# Tuning a nanobody against an Actinomycetes NTF2 family protein

The starting design is a 118-residue nanobody (VHH) modelled against a nuclear transport factor 2 family protein from Actinomycetes.

Target: MDKIDILWAIEQIKQLKARYFRFTDTRQTADFLSCFSEDLVWIWYAADNETVLKTINGPGEFGDWLDSIGPSRMAGFSCHMGHTPEIEIVEEDFARGIWPIEDYVYNPGDKHFKGYGHYFEEYRRTNAGEWKISRCELKRLHVDILGAEGEQVAR

Starting nanobody: QVKLEESGGGLVQAGGSLRLSCAASGRTDSIDTMGWFRQTPGKERELVAAISMRSGSTHYADSVKGRFTISRDNAKSTVYLQMNSLKPEDTAVYYCAAEPGGYYVLYWGPGTQVTVSS

Co-folded model of the target and the binder:
Amino acid sequence: MDKIDILWAIEQIKQLKARYFRFTDTRQTADFLSCFSEDLVWIWYAADNETVLKTINGPGEFGDWLDSIGPSRMAGFSCHMGHTPEIEIVEEDFARGIWPIEDYVYNPGDKHFKGYGHYFEEYRRTNAGEWKISRCELKRLHVDILGAEGEQVAR
Amino acid sequence: QVKLEESGGGLVQAGGSLRLSCAASGRTDSIDTMGWFRQTPGKERELVAAISMRSGSTHYADSVKGRFTISRDNAKSTVYLQMNSLKPEDTAVYYCAAEPGGYYVLYWGPGTQVTVSS
């Protein structure tokens, strides 16, 4: 691949992840699921970043899970902010990415936290020329657990 | 724009039952989730129960699980809250809420008082 093709692939992947962030935070589930390849592997870790709590295989399974938790998130919100990534185009149809992430998640009566860490991702390019997320892992550096009203210890 | 109208509140003795209804009108085709919140004196509104208008998946607060049942009628854009085995601590103003997709805008009903006497 020449440098222009590499730069274009990097830009397309940046825009893919930007759509991922927007669709997840605005709960546009069908559009969110369209960001993934059919062979998606999504992995949730425990606080040790090693013990797997959940593996989601494919956008269909992801959609079922999101629908099942949707009512529990009513009147909540999230904001996932990805920062400047490291993106490597490994092959014409395969890439890797590392994204600094900070997120804020508020689900009334359940979760209230700020998180910091990195997404570790893989991307596949379809025969139609679209990039999709094929693997996603989030590893935490830190999580601030917040009370029901957003309080932290002494400010 | 969505308008919510609630009914079914009132006075009931402990151990009794009430059924709340909430009818949505306006642009109801954009509503993903409907639910019930309640507010007691000195506290923030808390989620009681919610239901997906797409799939019928439900969620309940721990304090009402097993006693309250949320249901929907998509043809009428209406949700119901069946409240059984009521306790004095269930006394609150109950608000219907509707959540469209997109940027966070909740539509609220005016609220209905539920009072459970011992």

Numbering is sequential along each chain, with no antibody scheme. Every structure and outcome here is a computational prediction, not a lab measurement.

The binder's CDR2 lies along a target helix, where Ser55 and Ser57 hydrogen-bond to target Asp67 and His59 rests on target Pro71 and Ser72. Binder Thr33, Phe37, Ala50 and Glu99 surround Met74 in the adjoining target loop. In CDR3, Glu99 also forms a salt bridge with target Arg27, Gly102 and Tyr103 meet target Thr26, and Leu106 leans on target Ala75.

Each round makes several swaps in the parent, meaning the best binder so far.

## Round 1: p.Thr58Val, p.Gly102Ser

Introduced into the binder, these swaps leave predicted affinity about the same. Val58 grazes target Pro71, as threonine did. Ser102 gives up glycine's backbone hydrogen bond with target Thr26, which suggests that bond is dispensable. The parent stays.

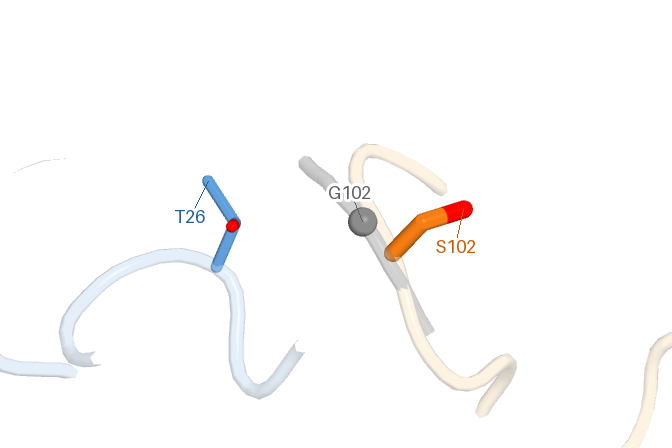
Close-up of p.Gly102Ser by target Thr26, with the old side chain gray, the new one orange and target residues blue. The close-ups each come from a single predicted structure, whose polar contacts are dashed; some don't hold up in repeat predictions, and the text doesn't count them.

## Round 2: p.Ala50Ser, p.Ser55Tyr, p.His59Asn, p.Gly101Ser

Predicted affinity drops sharply, and the variant has no reliable placement. Ser50 puts a hydroxyl where alanine met nonpolar target Pro71 and Met74, while Tyr55 replaces a compact partner for target Asp67 with a bulky ring. Either could hurt, though the other swaps cannot be excluded. None is kept.

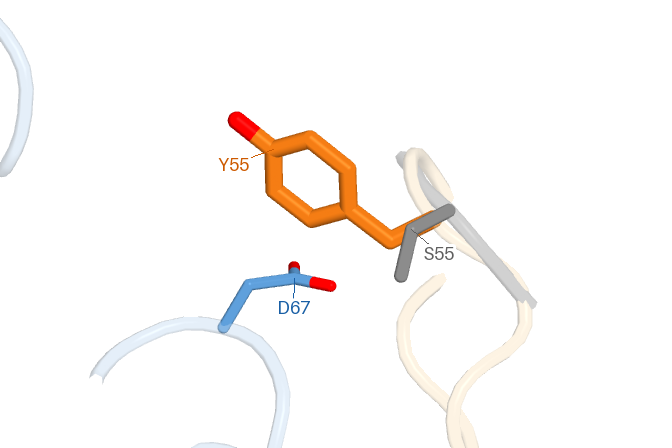
The p.Ser55Tyr swap near target Asp67, laid onto the parent's pose.

## Round 3: p.Ser52Glu, p.Leu106Arg

Carrying this pair, the modelled complex appears far less stable, and its geometry is uncertain. Binder Ser52 sat beside target Asp67, so glutamate may bring like charges together. Arg106 puts a charge where leucine made a hydrophobic contact with target Ala75. Both are dropped.

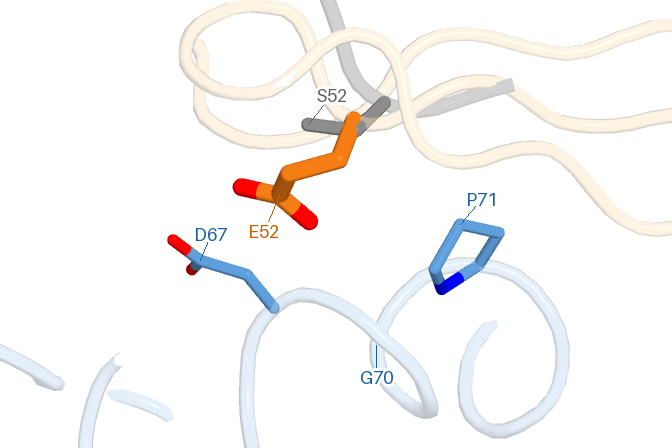
The p.Ser52Glu swap with target Asp67, Gly70 and Pro71.

## Round 4: p.Thr33Trp, p.Ile51Arg, p.Ser55Tyr

With these swaps, predicted binding worsens greatly, and no convincing pose emerges. Tryptophan may overfill the space where binder Thr33 met target Met74. Position 51 only brushed target Pro71, but it usually faces the nanobody core, a poor home for arginine. Tyr55 again replaces a small partner of target Asp67. The parent stands.

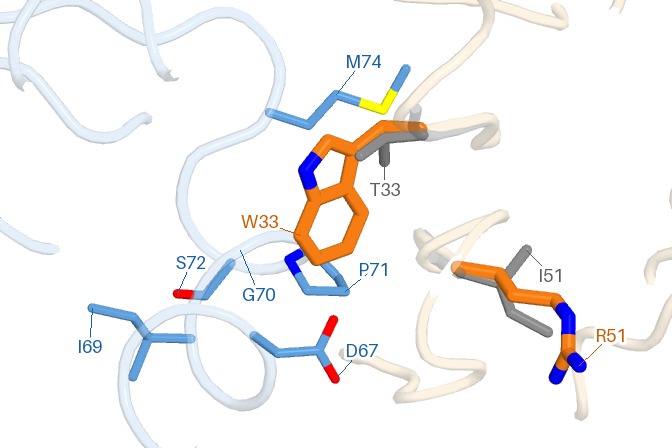
The p.Thr33Trp and p.Ile51Arg swaps on the parent's pose, near target Asp67, Pro71 and Met74.

## Round 5: p.Arg54Asn, p.His59Arg

Once these are introduced, the nanobody is predicted to be a much weaker binder, with no dependable pose. Asn54 removes a positive charge near target Asp67. Arg59 trades the flat ring lying against target Pro71 and Ser72 for a long, flexible chain that may fit less well. Neither is retained.

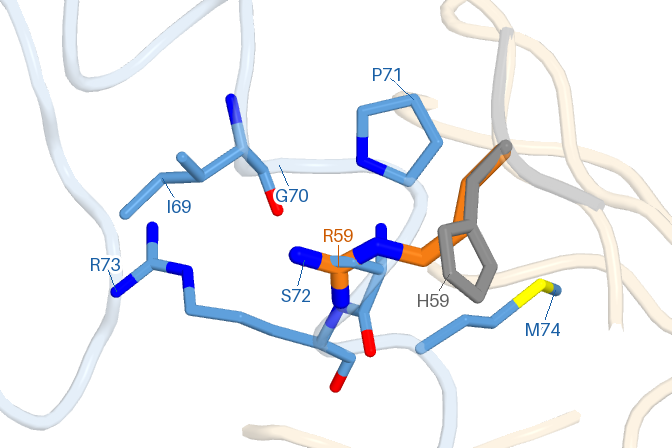
The p.His59Arg swap on the parent's pose, beside target Pro71, Ser72 and Arg73.

## Round 6: p.Gly35Lys, p.Thr58Pro

Computed affinity following these swaps turns out far lower, and the binding mode is unresolved. Binder Gly35 lay just beside target Met74, so lysine probably crowds a nonpolar spot. Pro58, at the fringe of target Pro71, removes a backbone NH and could distort its strand. Both are discarded.

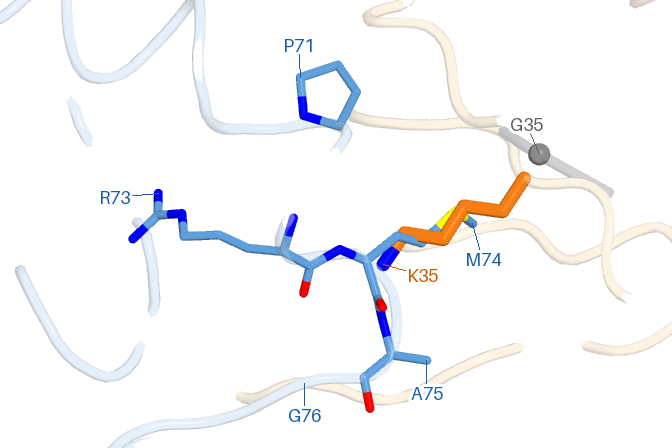
The p.Gly35Lys swap on the parent's pose, near target Pro71, Met74 and Ala75.

## Round 7: p.Asp32Phe, p.Met34Ser, p.Glu99Gln, p.Leu106His

Together, these swaps improve predicted affinity. His106 leaves leucine's contact with target Ala75 to lie against target Met74 and hydrogen-bond to its backbone. Gln99 keeps its Met74 contact but loses the salt bridge to target Arg27 and the bond to Ala75's backbone. Phe32 skims target Thr29 instead of Arg27, and position 34 stays marginal.

Histidine offers both a flat face and a polar nitrogen, which plausibly suits this loop, though no swap is tested alone. All four enter the parent.

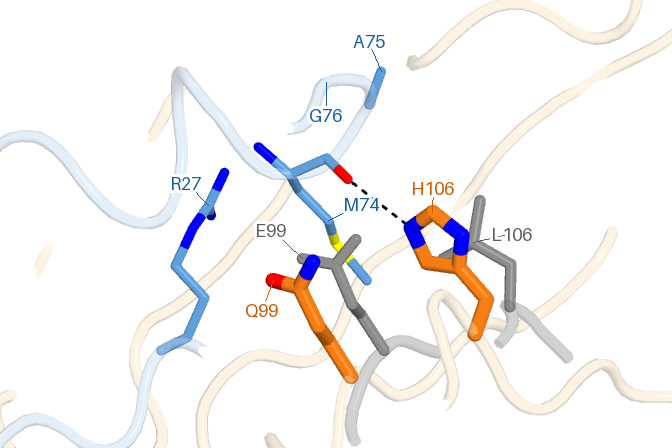
The p.Glu99Gln and p.Leu106His swaps with target Arg27, Met74, Ala75 and Gly76.

## Round 8: p.Ser34Thr, p.Gly102Leu

Predicted affinity falls far below the parent's, and the variant cannot be placed with confidence. Binder Ser34 hardly reached target Met74, while Gly102 bonded backbone to backbone with target Thr26. Losing that bond was tolerated in round 1, so leucine's bulk or a structural effect of Thr34 seems likelier. The parent stays.

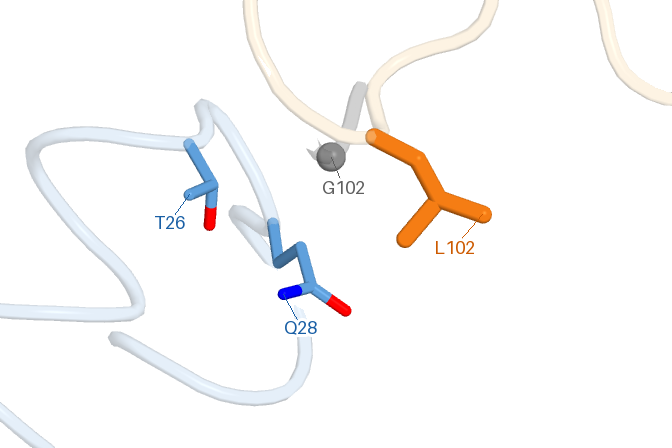
The p.Gly102Leu swap beside target Thr26 and Gln28.

## Round 9: p.Ala50Leu, p.Arg54Ser, p.Gln99Ser

With these three, the modelled complex appears much less stable and lacks a trustworthy pose. Binder Ala50 already touched target Pro71 and Met74, so leucine may not fit. Ser99 may be too short to reach Met74, and Ser54 removes the positive charge near target Asp67. None carries forward.

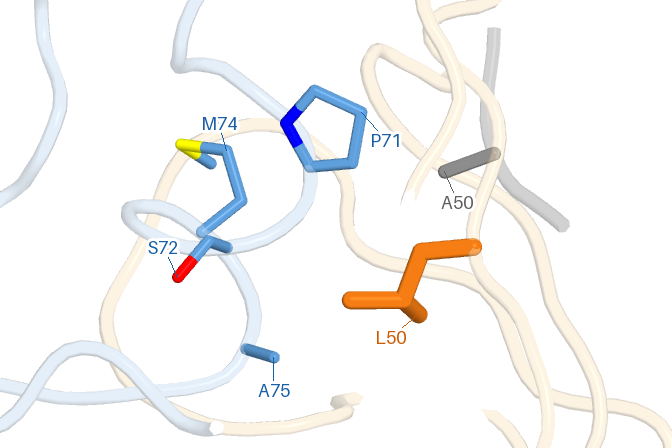
The p.Ala50Leu swap with target Pro71, Ser72, Met74 and Ala75.

## Round 10: p.Ser55Gly, p.Val105Thr

For this pair, predicted binding improves. Gly55 hydrogen-bonds to target Asp67 through its backbone, while position 105 has no lasting target contact before or after. Binder Ser52 settles against Asp67, Thr33 against target Pro71 and Gln99 against target Arg27. Binder Leu47 loses a contact with target Met74, and Gly102 its bond to target Thr26.

Glycine's freedom may let CDR2 wrap the aspartate more closely, although Thr105 could contribute indirectly. Both join the parent.

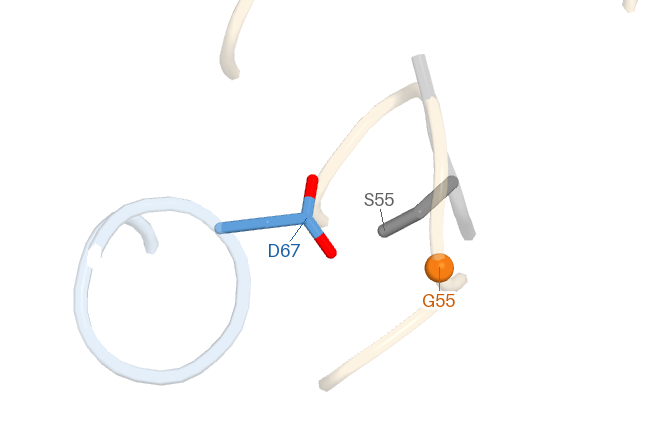
The p.Ser55Gly swap beside target Asp67.

## Round 11: p.Phe32Leu, p.Ser52Thr, p.Ala98Val

These swaps make the nanobody a far weaker binder in the prediction. In the current parent, Phe32 spans target Thr29, Leu66 and Asp67, whereas Leu32 contacts target Arg27 instead. Thr52 preserves serine's hydrogen bond to Asp67, and Val98 remains marginal at target Met74. Binder Thr33 also slips off target Pro71, though Gly102 regains its bond to target Thr26. Losing the broad aromatic contact is the likeliest cost. The parent is unchanged.

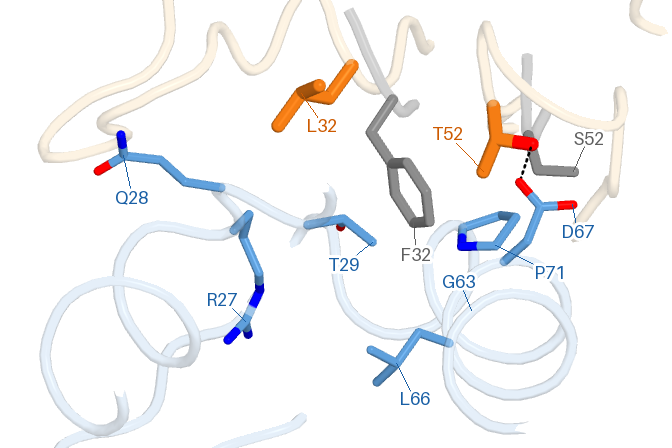
The p.Ser52Thr and p.Phe32Leu swaps with target Arg27, Thr29, Leu66, Asp67 and Pro71.

## Round 12: p.Phe32Asn, p.Ala50Leu, p.Pro100Gln

Computed affinity turns out much lower, with no settled pose. Small, polar Asn32 is unlikely to replace the ring against target Thr29 and Leu66, and Leu50 may again crowd target Pro71 and Met74. Binder Pro100 only skirted target Thr26 and Arg27, so glutamine's role is unclear. All are dropped.

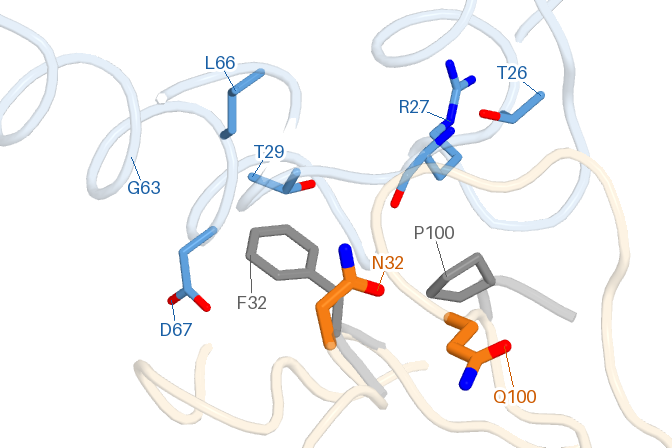
The p.Phe32Asn and p.Pro100Gln swaps on the parent's pose, near target Thr26, Arg27, Thr29, Leu66 and Asp67.

## Round 13: p.Ile51Val, p.Gly55Ser, p.Gly56Asp, p.Tyr104Phe

Introduced together, these reduce predicted affinity. Ser55 still bonds to target Asp67, but Asp56 loses glycine's light contact there and adds a like charge nearby. Phe104 loses tyrosine's contact with target Thr26, and Val51 stays peripheral.

Binder Phe32, Ser52 and Gln99 also shed contacts with target Thr29, Asp67 and Arg27 respectively, despite gains at target Met74 and Thr26. This partly reverses round 10, consistent with a preference for Gly55. The parent stays.

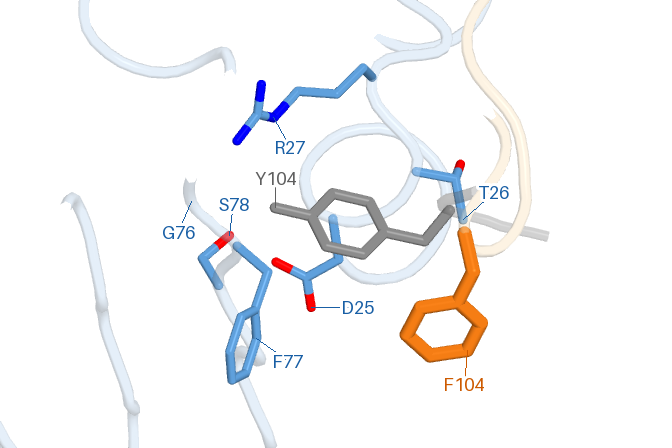
The p.Tyr104Phe swap with target Asp25, Thr26, Arg27 and Phe77.

## Round 14: p.Met53Tyr, p.Arg54Asn, p.Gln99Ile

This variant's predicted affinity is far below the parent's. Asn54 loses arginine's hydrogen bond to the backbone of target Gly63. The backbones of Tyr53 and Asn54 bond to target Asp67, while binder Ser52 and Gly55 stop doing so. Ile99 keeps glutamine's contact with target Arg27 and adds target Met74. The rearranged grip on Asp67 and the lost charge may outweigh that gain. None is kept.

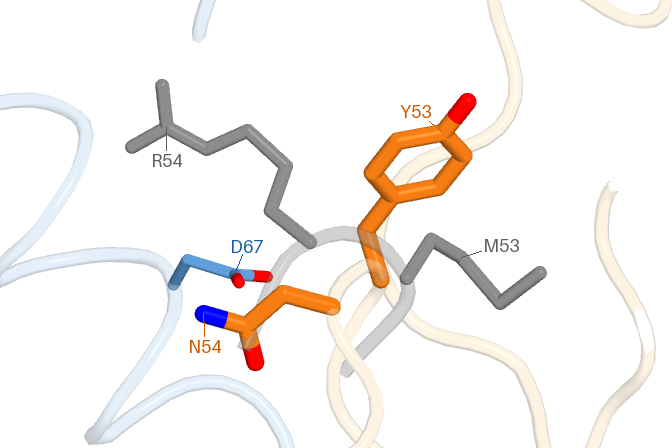
The p.Arg54Asn and p.Met53Tyr swaps near target Asp67, with the parent laid onto the new pose.

## Round 15: p.Ser34Pro, p.His59Asn

Carrying these swaps, the modelled complex appears less stable. Asn59 keeps histidine's contacts with target Pro71 and Ser72 and adds a bond to Pro71's backbone, while Pro34 remains marginal at target Met74. Elsewhere some contacts form, but binder Ser52 loses its bond to target Asp67 and Tyr104 leaves target Thr26. Proline may distort the strand, though the contacts don't settle the cause. The parent stands.

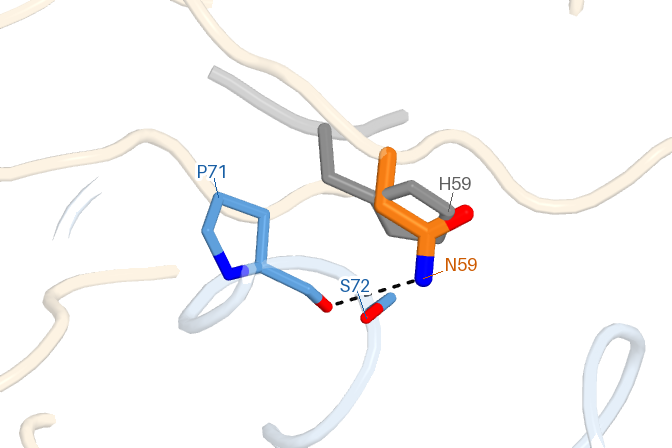
The p.His59Asn swap with target Pro71 and Ser72.

## Round 16: p.Ser57Asn, p.Pro100Gly, p.Tyr104Asp

With these swaps, predicted binding improves. Binder Ser57 had only a faint contact with the helix by now, whereas the longer Asn57 hydrogen-bonds to target Asp67 and rests on target Ser68. Gly100 stays peripheral, and Asp104 gives up tyrosine's contact with target Thr26, so that loss alone is unlikely to explain round 13.

Binder Leu47 and Gln99 regain target Met74, while Thr33 leaves target Pro71. Asparagine's reach is a plausible contributor, though not isolated. All three are kept.

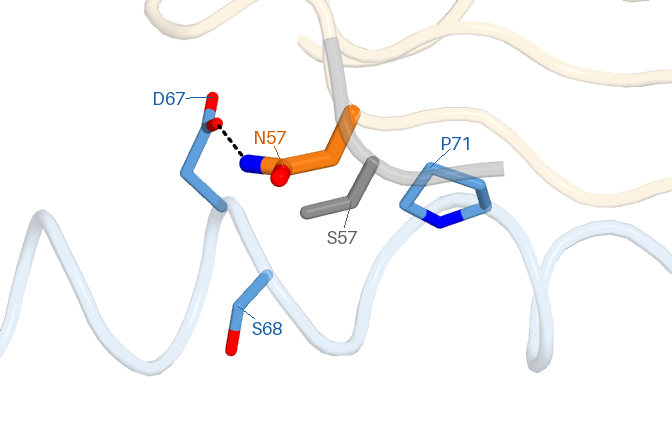
The p.Ser57Asn swap with target Asp67, Ser68 and Pro71.

## The resulting design

The best design combines the swaps from rounds 7, 10 and 16. It is predicted to bind far better than the start, with a confidently modelled interface.

Final nanobody: QVKLEESGGGLVQAGGSLRLSCAASGRTDSIFTSGWFRQTPGKERELVAAISMRGGNTHYADSVKGRFTISRDNAKSTVYLQMNSLKPEDTAVYYCAAQGGGYDTHYWGPGTQVTVSS

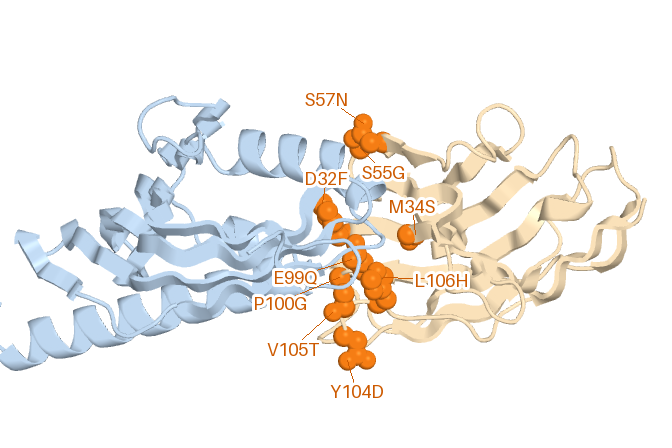
The final complex, with the target pale blue, the binder pale orange and side chains that differ from the start as orange spheres.

## What this target wants

The predictions favor a ring of hydrogen-bond donors around target Asp67, supplied by binder Ser52, Asn57 and the backbones of Arg54 and Gly55. Arg54 also forms a salt bridge with target Asp64, and the aromatic Phe32 covers target Thr29 and Leu66.

Around target Met74, they favor a snug, uncharged pocket of binder Thr33, Phe37, Leu47, Ala50 and Gln99, with His106 bonding to the target backbone. Binder His59 lies against target Pro71 and Ser72, and Tyr103 against target Thr26. The starting salt bridge to target Arg27 appears dispensable.

Since the swaps come in groups, the cautions are inferences. The predictions disfavor acidic binder residues at 52 or 56, bulk at 33, 35, 50, 55 or 102, proline at 34 or 58, and replacing Phe32, Arg54 or His59.